# Nanobody variants against Schistosoma dynein light chain

The target is dynein light chain from Schistosoma.

Target sequence: MSSLKAIIKSVDMPDVMQQDAVDICAMAIKKYSMEKDIAAFMKKEFDRKYSPSWHCIVGSHFGTYISHEAKHFIYFFLDNHAVVLFRTGTVN

Starting nanobody, numbered sequentially along the chain: QVQLVESGGGLVQAGGSLRLSCAASGSILSIKAVGWYRQAPGKQRELVAAILRSGRTDYADSVKGRFTISRGNAKNTVYLQMNSLSVEDTAVYYCAATWAFYVSGSYPTDDFQYWGQGTQVTVSS

Structure prediction before any mutation:
């Protein structure tokens, strides 16, 4: 079984929320094979727990350039997935 | 870098209690998790308890309900309160720390970068 080690590449997020992101991502990877489904699960769980509006990108190789609410951004790798998770004030 | 120093070990009678301390110094803000491991003679080193930077805790099944890991107010010290000790708890106890961020419940020994020298706990019957 491979290690469930997250490699945090960039972060502006409280420690409890970072741990939730990694743990929820691990659950999503166990449940879903398609990266879009992993991203949807992440977004939905964070909207529920931390209020909208969250956005999530899951892939293996990509660049991003985004704006986010302070303390609501994380970019990490887990199990060969690159994951960006962040919040904005916009509800759509 | 990070240095870890354990204290609080010793000889105690079965049913007794001990409190271990792990004092950290150096670049401690990089630490994501601290664990207590133990190694009895002839046995593999095993995780006893872990505390994540988030405050979450995990315990080996063999110590649940008897041992408590906690972090001091100053955040540079981690404690292991050990109650209802038995002879099977006799071991060298090590404090270990990692900068790697893990899914809760997953603490591979090989990925801990910093280790204390160990403190002996001996439980007599």
């Amino acid at each position: 079984m491979s290690s469930l080690k997250a490699i945090i590449k960039s972060v502006d997020m409280p420690d409890v929320m970072q741990q939730d992101a990694v743990d929820i991502c691990a659950m999503a990877i166990k449940k879903y094979s398609m990266e879009k489904d992993i991203a949807a699960f992440m977004k939905k769980e964070f909207d529920r727990k931390y209020s909208p509006s969250w956005h999530c990108i899951v892939g293996s190789h990509f660049g991003t350039y985004i704006s986010h609410e302070a303390k609501h951004f994380i970019y990490f790798f887990l199990d060969n997935h690159a994951v960006v998770l962040f919040r904005t004030g916009t509800v759509n | 870098q990070v240095q870890l120093v354990e204290s609080g070990g010793g000889l105690v009678q079965a049913g007794g209690s001990l409190r271990l301390s792990c004092a950290a110094s150096g670049s401690i803000l990089s630490i994501k998790a601290v664990g207590w491991y133990r190694q009895a003679p002839g046995k593999q080193r095993e995780l006893v308890a872990a505390i994540l930077r988030s405050g979450r805790t995990d315990y080996a099944d063999s110590v649940k309900g008897r041992f408590t890991i906690s972090r001091g107010n100053a955040k540079n010290t981690v404690y292991l309160q050990m109650n209802s000790l038995s002879v099977e708890d006799t071991a060298v106890y090590y404090c270990a720390a990692t900068w790697a961020f893990y899914v809760s419940g997953s603490y591979p020994t090989d990925d801990f970068q910093y280790w204390g020298q160990g403190t002996q706990v001996t439980v007599s019957s």

All structures and binding outcomes here are computed predictions, and none has been measured experimentally.

## CDR3 and its CDR2 neighbors

Round 1 introduces R56G, F101N and Y102N into the starting nanobody, which serves as the template (the best design so far). Binder Arg56 forms salt bridges with target Asp20 and Asp23, Phe101 lies among target Ala6, Ile8, Gln18, Gln19 and Val22, and Tyr102 rests on target Lys5. Benchmarked against the template, the variant ranks lower for predicted binding. It cannot be placed reliably on the target, plausibly because two rings and a complementary charge disappear together.

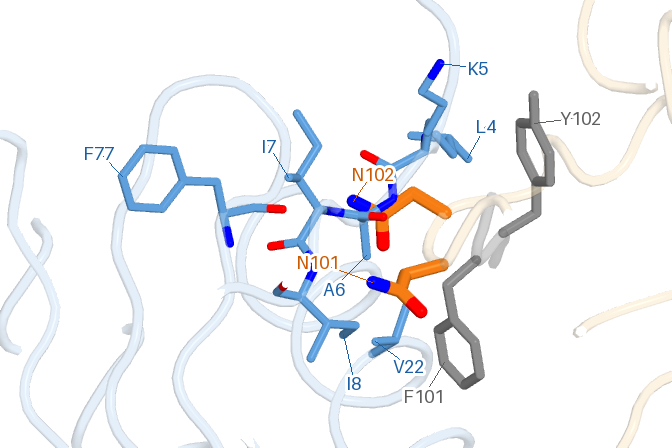
F101N and Y102N overlaid on the template's pose, with old side chains in gray, new ones in orange and target residues, including Lys5, Ala6 and Ile8, in blue. The close-ups each come from a single predicted structure, whose polar contacts are dashed; the text follows the consensus of the predictions, so the two can differ.

Round 2 combines W99M, V103P and D111E in CDR3. Binder Val103 makes a backbone hydrogen bond with target Leu4 and contacts target Leu4, Ala26 and Leu78, while Asp111 grazes target Lys5 and Trp99 has no steady partner. Predicted binding strength grows, and this variant becomes the template. Pro103 sits against target Leu4, Val22 and Ala26, whereas Met99 and Glu111 make no lasting contact. The backbone bond is lost, as is one from binder Ser104 to target Gln19. Proline may compensate by stiffening the loop, although its effect is not isolated.

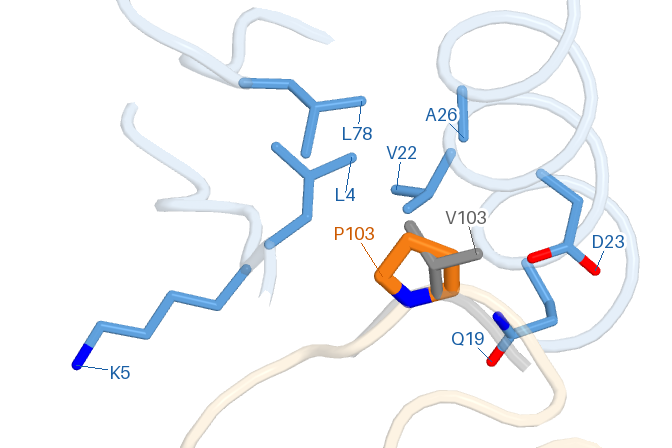
V103P beside target Leu4, Val22 and Ala26.

Round 3 makes Y102I, P103V and S104P. Binder Tyr102 contacts target Leu4 and Lys5, Pro103 covers the nonpolar patch just described, and Ser104 hydrogen-bonds to target Asp23 through both backbone and side chain. If tested, the variant should come out far behind the template. No dependable binding geometry emerges, perhaps because proline at 104 has neither a hydroxyl nor an amide hydrogen to offer the aspartate.

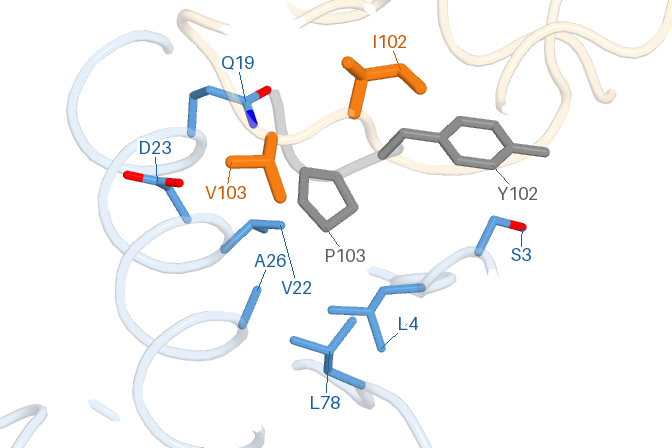
P103V and Y102I near target Leu4, Gln19 and Asp23.

Round 4 applies P103E and S104L to the binder residues facing target Leu4, Val22, Ala26 and Asp23. The variant ranks far below the template for modeled binding, and its placement is uncertain. A carboxylate may be poorly suited to a nonpolar patch beside an aspartate, and leucine cannot replace serine's side-chain hydrogen bond.

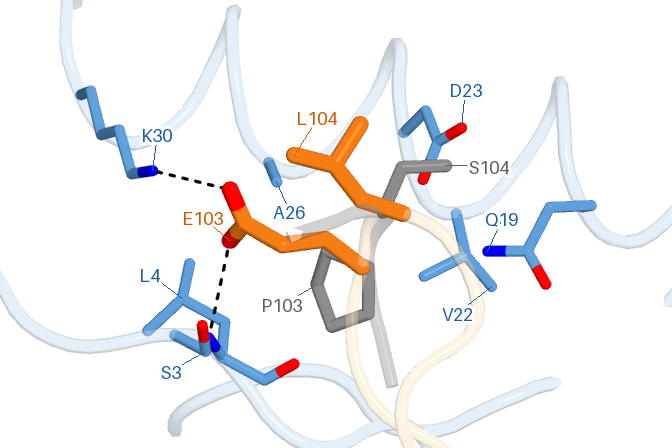
P103E and S104L with target Val22, Asp23 and Ala26.

Round 5 tests F101H alone, replacing the binder ring that spans target Ala6 and Ile8 and the helix carrying Gln18, Gln19 and Val22. Predicted binding strength shrinks. His101 keeps the Ala6 and Ile8 contacts and the backbone hydrogen bond to target Ala6, but loses the helix. The smaller, more polar ring probably fills this site less well.

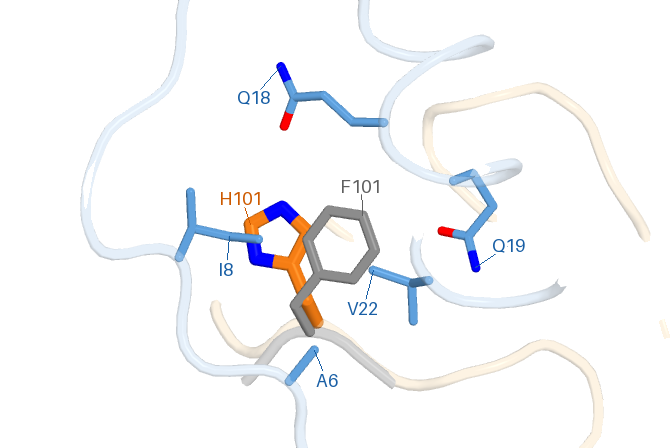
F101H among target Ala6, Ile8, Gln18, Gln19 and Val22.

Round 6 brings together R56Y, Y102D and E111H. Binder Arg56 pairs with target Asp20 and Asp23, Tyr102 leans on target Leu4 and Lys5, and Glu111 has no stable contact. The variant is expected to finish far behind the template. Its contacts cannot be assigned with confidence, but removing a positive charge and adding a negative one near an acidic helix may be unfavorable.

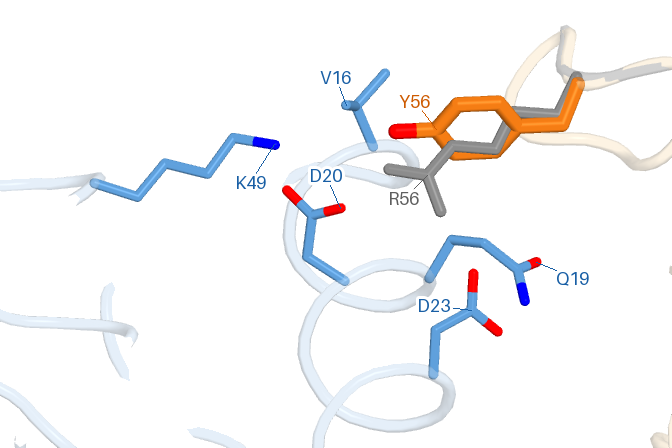
R56Y overlaid on the template's pose near target Gln19, Asp20 and Asp23.

Round 7 introduces R53N, F101Y and P103Y. Binder Arg53 forms a salt bridge with target Asp15, and Phe101 and Pro103 both touch target Val22. Against the template, predicted binding ranks far lower. The model finds no convincing complex, possibly because two enlarged side chains crowd the same stretch of helix.

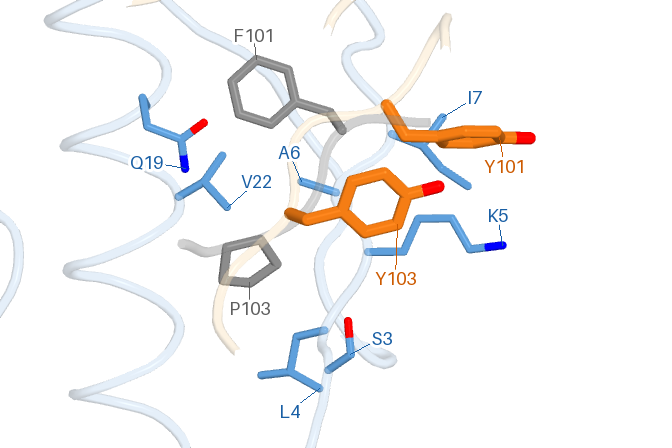
F101Y and P103Y near target Leu4, Ala6 and Val22.

Round 8 takes Y102I on its own, removing the binder ring that lies against target Leu4 and Lys5. Computed binding strength grows, and the change is carried forward. Ile102 gives up those contacts but retains the backbone hydrogen bond to target Gln19, while binder Glu111 now meets target Lys5. A compact, branched side chain may suit the loop's shape better. The result also suggests that the loss in round 3 involves the other changes made there.

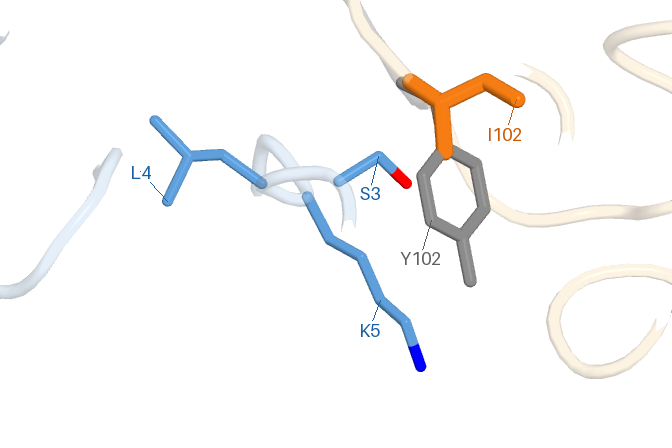
Y102I beside target Ser3, Leu4 and Lys5.

## CDR2 and the target helix

Round 9 makes L52T, at a binder leucine resting on target Gln19. If tested, this variant should trail the template by a wide margin. Thr52 still touches that glutamine, but the nanobody shifts. Binder Lys32 gains a salt bridge to target Asp15, while Arg56 loses target Asp20 and Phe101 loses its packing against target Ala6. Leucine's bulk may help set the orientation of the whole interface.

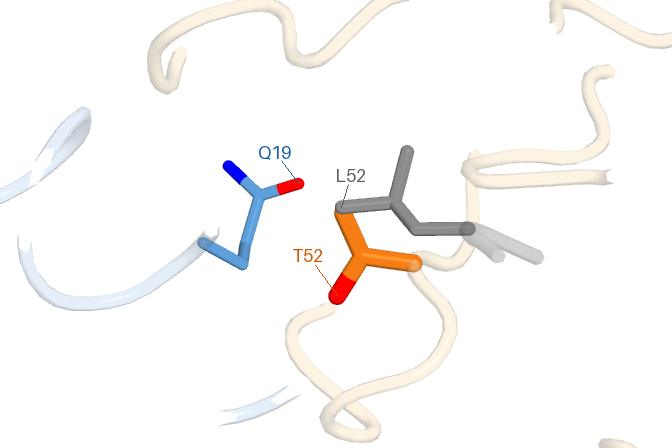
L52T next to target Gln19.

Round 10 tests R53K at the binder's salt bridge to target Asp15. The variant ranks about equally for predicted binding, and the template keeps Arg53. Lys53 contacts the aspartate without the bridge, which suggests that this particular ion pair contributes little.

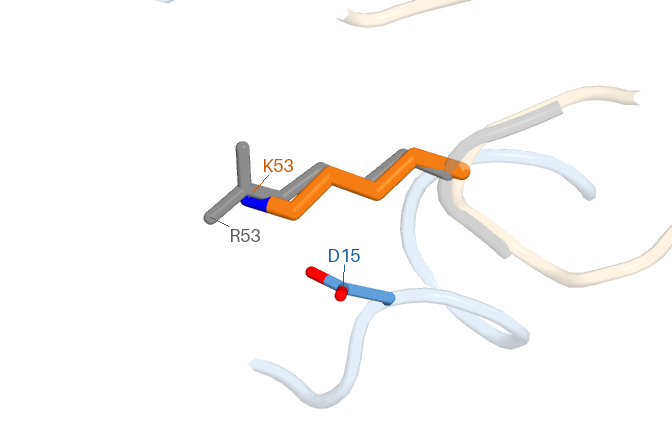
R53K next to target Asp15.

Round 11 pairs R56Y with F101Y, altering the binder's salt bridges to target Asp20 and Asp23 and its ring between target Ile8 and Val22. Predicted binding strength shrinks sharply. Tyr56 finds no steady partner. Tyr101 gains a hydrogen bond to target Asp15 but no longer lies against target Gln19 or Val22. Lost charge pairing and poorer seating of the ring could both contribute.

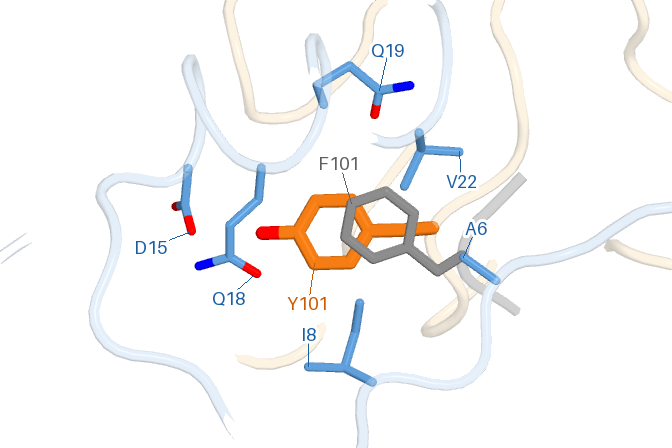
F101Y with target Ile8, Asp15, Gln18 and Val22.

## CDR3 and the target's N-terminal segment

Round 12 combines S106N and E111D. Binder Ser106 only brushes target Met1 and Ser3, and Glu111 forms a salt bridge with target Lys5. The variant is predicted to come out far ahead, and it becomes the template. Asp111 hydrogen-bonds to the backbone and side chain of target Ser3, while Asn106 makes no persistent contact. Binder Ile102 and Asp110 gain contacts with target Ser3 and Ser2, respectively, although Arg56 releases target Asp20 and Pro103 releases target Leu4. The shorter acid may draw the target's N-terminus against CDR3, but the two changes are not separated.

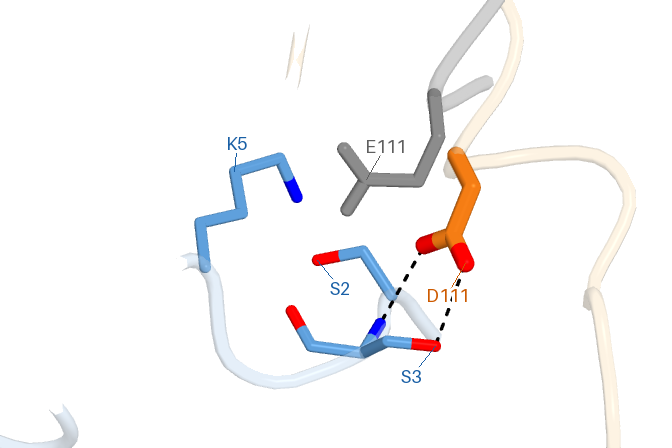
E111D beside target Ser2, Ser3 and Lys5.

Round 13 makes P103V and D111S, where binder Pro103 touches target Val22 and Ala26 and Asp111 holds target Ser3. Compared with the template, modeled binding ranks lower. Val103 restores the backbone bond to target Leu4, but Ser111 lacks the bond to the backbone of target Ser3, and binder Ile102 and Asp110 lose their new contacts. A looser hold on the N-terminus is a plausible cause.

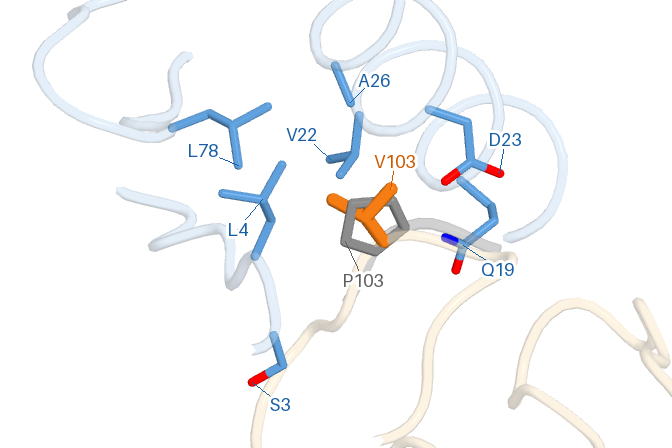
P103V with target Leu4, Asp23 and Ala26.

Round 14 tests I102P alone. Binder Ile102 contacts target Ser3 and bonds through its backbone to target Gln19. Expected binding strength falls steeply. Pro102 keeps the bond but loses the serine contact, and binder Pro108 and Asp110 both lose target Ser2. Proline's restricted backbone may bend the loop away from the N-terminus here.

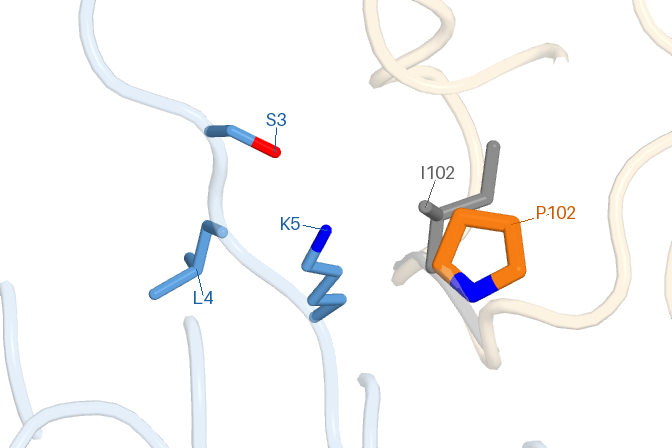
I102P near target Ser3, Leu4 and Lys5.

Round 15 replaces two binder prolines through P103V and P108S. The first faces target Val22 and Ala26, and the second lies against target Met1 and Ser2. If tested, the variant should come out behind the template. Val103 again bonds to target Leu4, but Ser108 only skims target Ser3, and binder Asp110 loses target Ser2. As in round 13, the regained bond appears insufficient to offset weaker N-terminal contacts or a more flexible loop.

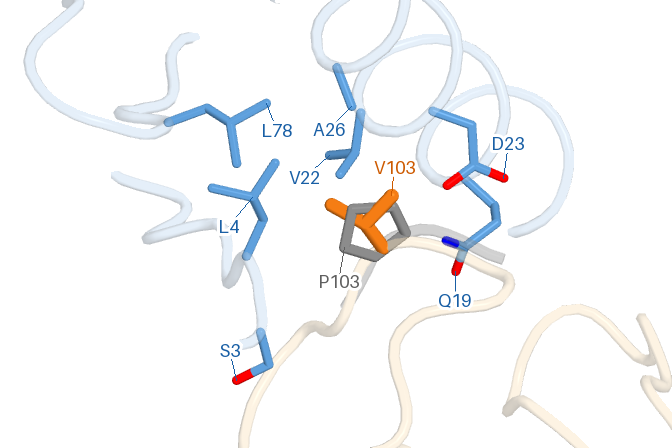
P103V facing target Leu4, Val22 and Ala26.

Round 16 introduces A100L, I102V and S104G, at binder residues that engage target Lys5, Ser3 and Asp23, respectively. Benchmarked against the template, the variant ranks far lower for predicted binding. No reliable bound arrangement is available to explain this, though crowding at 100 and loss of the hydroxyl at 104 are both possible causes.

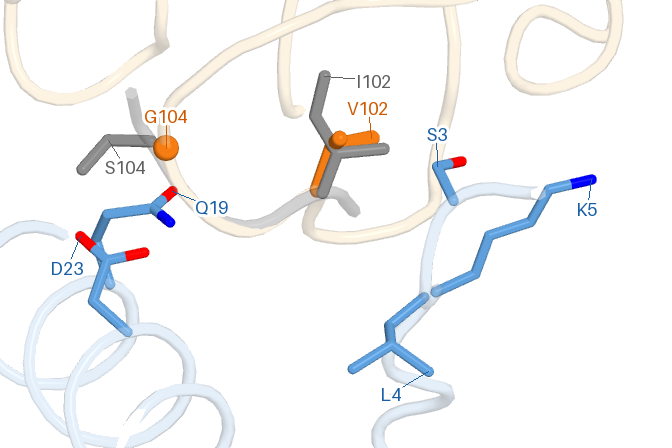
I102V and S104G near target Ser3, Gln19 and Asp23.

## The whole interface

The best design is the round 12 variant, which ranks far above the start for predicted binding. It carries W99M, Y102I, V103P and S106N, with position 111 returned to its original aspartate.

Final sequence: QVQLVESGGGLVQAGGSLRLSCAASGSILSIKAVGWYRQAPGKQRELVAAILRSGRTDYADSVKGRFTISRGNAKNTVYLQMNSLSVEDTAVYYCAATMAFIPSGNYPTDDFQYWGQGTQVTVSS

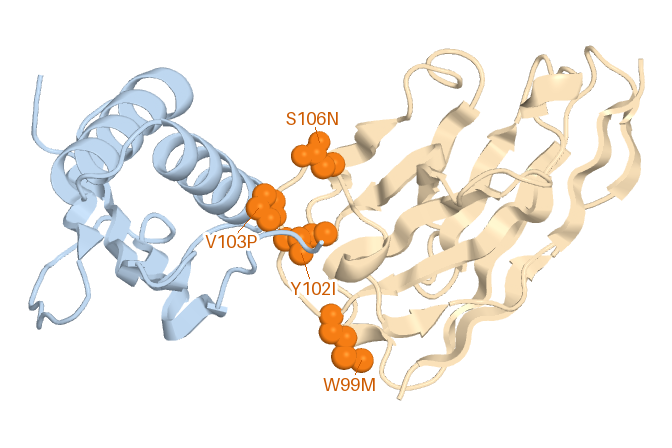
The final complex, with the target in pale blue, the binder in pale orange and side chains that differ from the start as orange spheres.

The predictions favor a binder that holds both the target's helix and its N-terminal segment. On the helix side, they favor nonpolar Phe101 reaching from target Ile8 to Val22, and Leu52 against target Gln19. Grouped changes also support a compact Pro103, with a small hydrogen-bond donor at 104 and a positive Arg56 both facing target Asp23. Binder position 53 accepts arginine or lysine.

Along the N-terminus, the predictions favor branched, nonpolar Ile102 and, on evidence from combined changes, Pro108 against target Met1 and Ser2 and a short, acidic Asp111 bonding to target Ser3.

Single changes argue against threonine at binder position 52, histidine at 101 and proline at 102. Combinations that remove Arg56 or Ser104, or place a charged or bulky residue at 103, are also consistently predicted to weaken binding.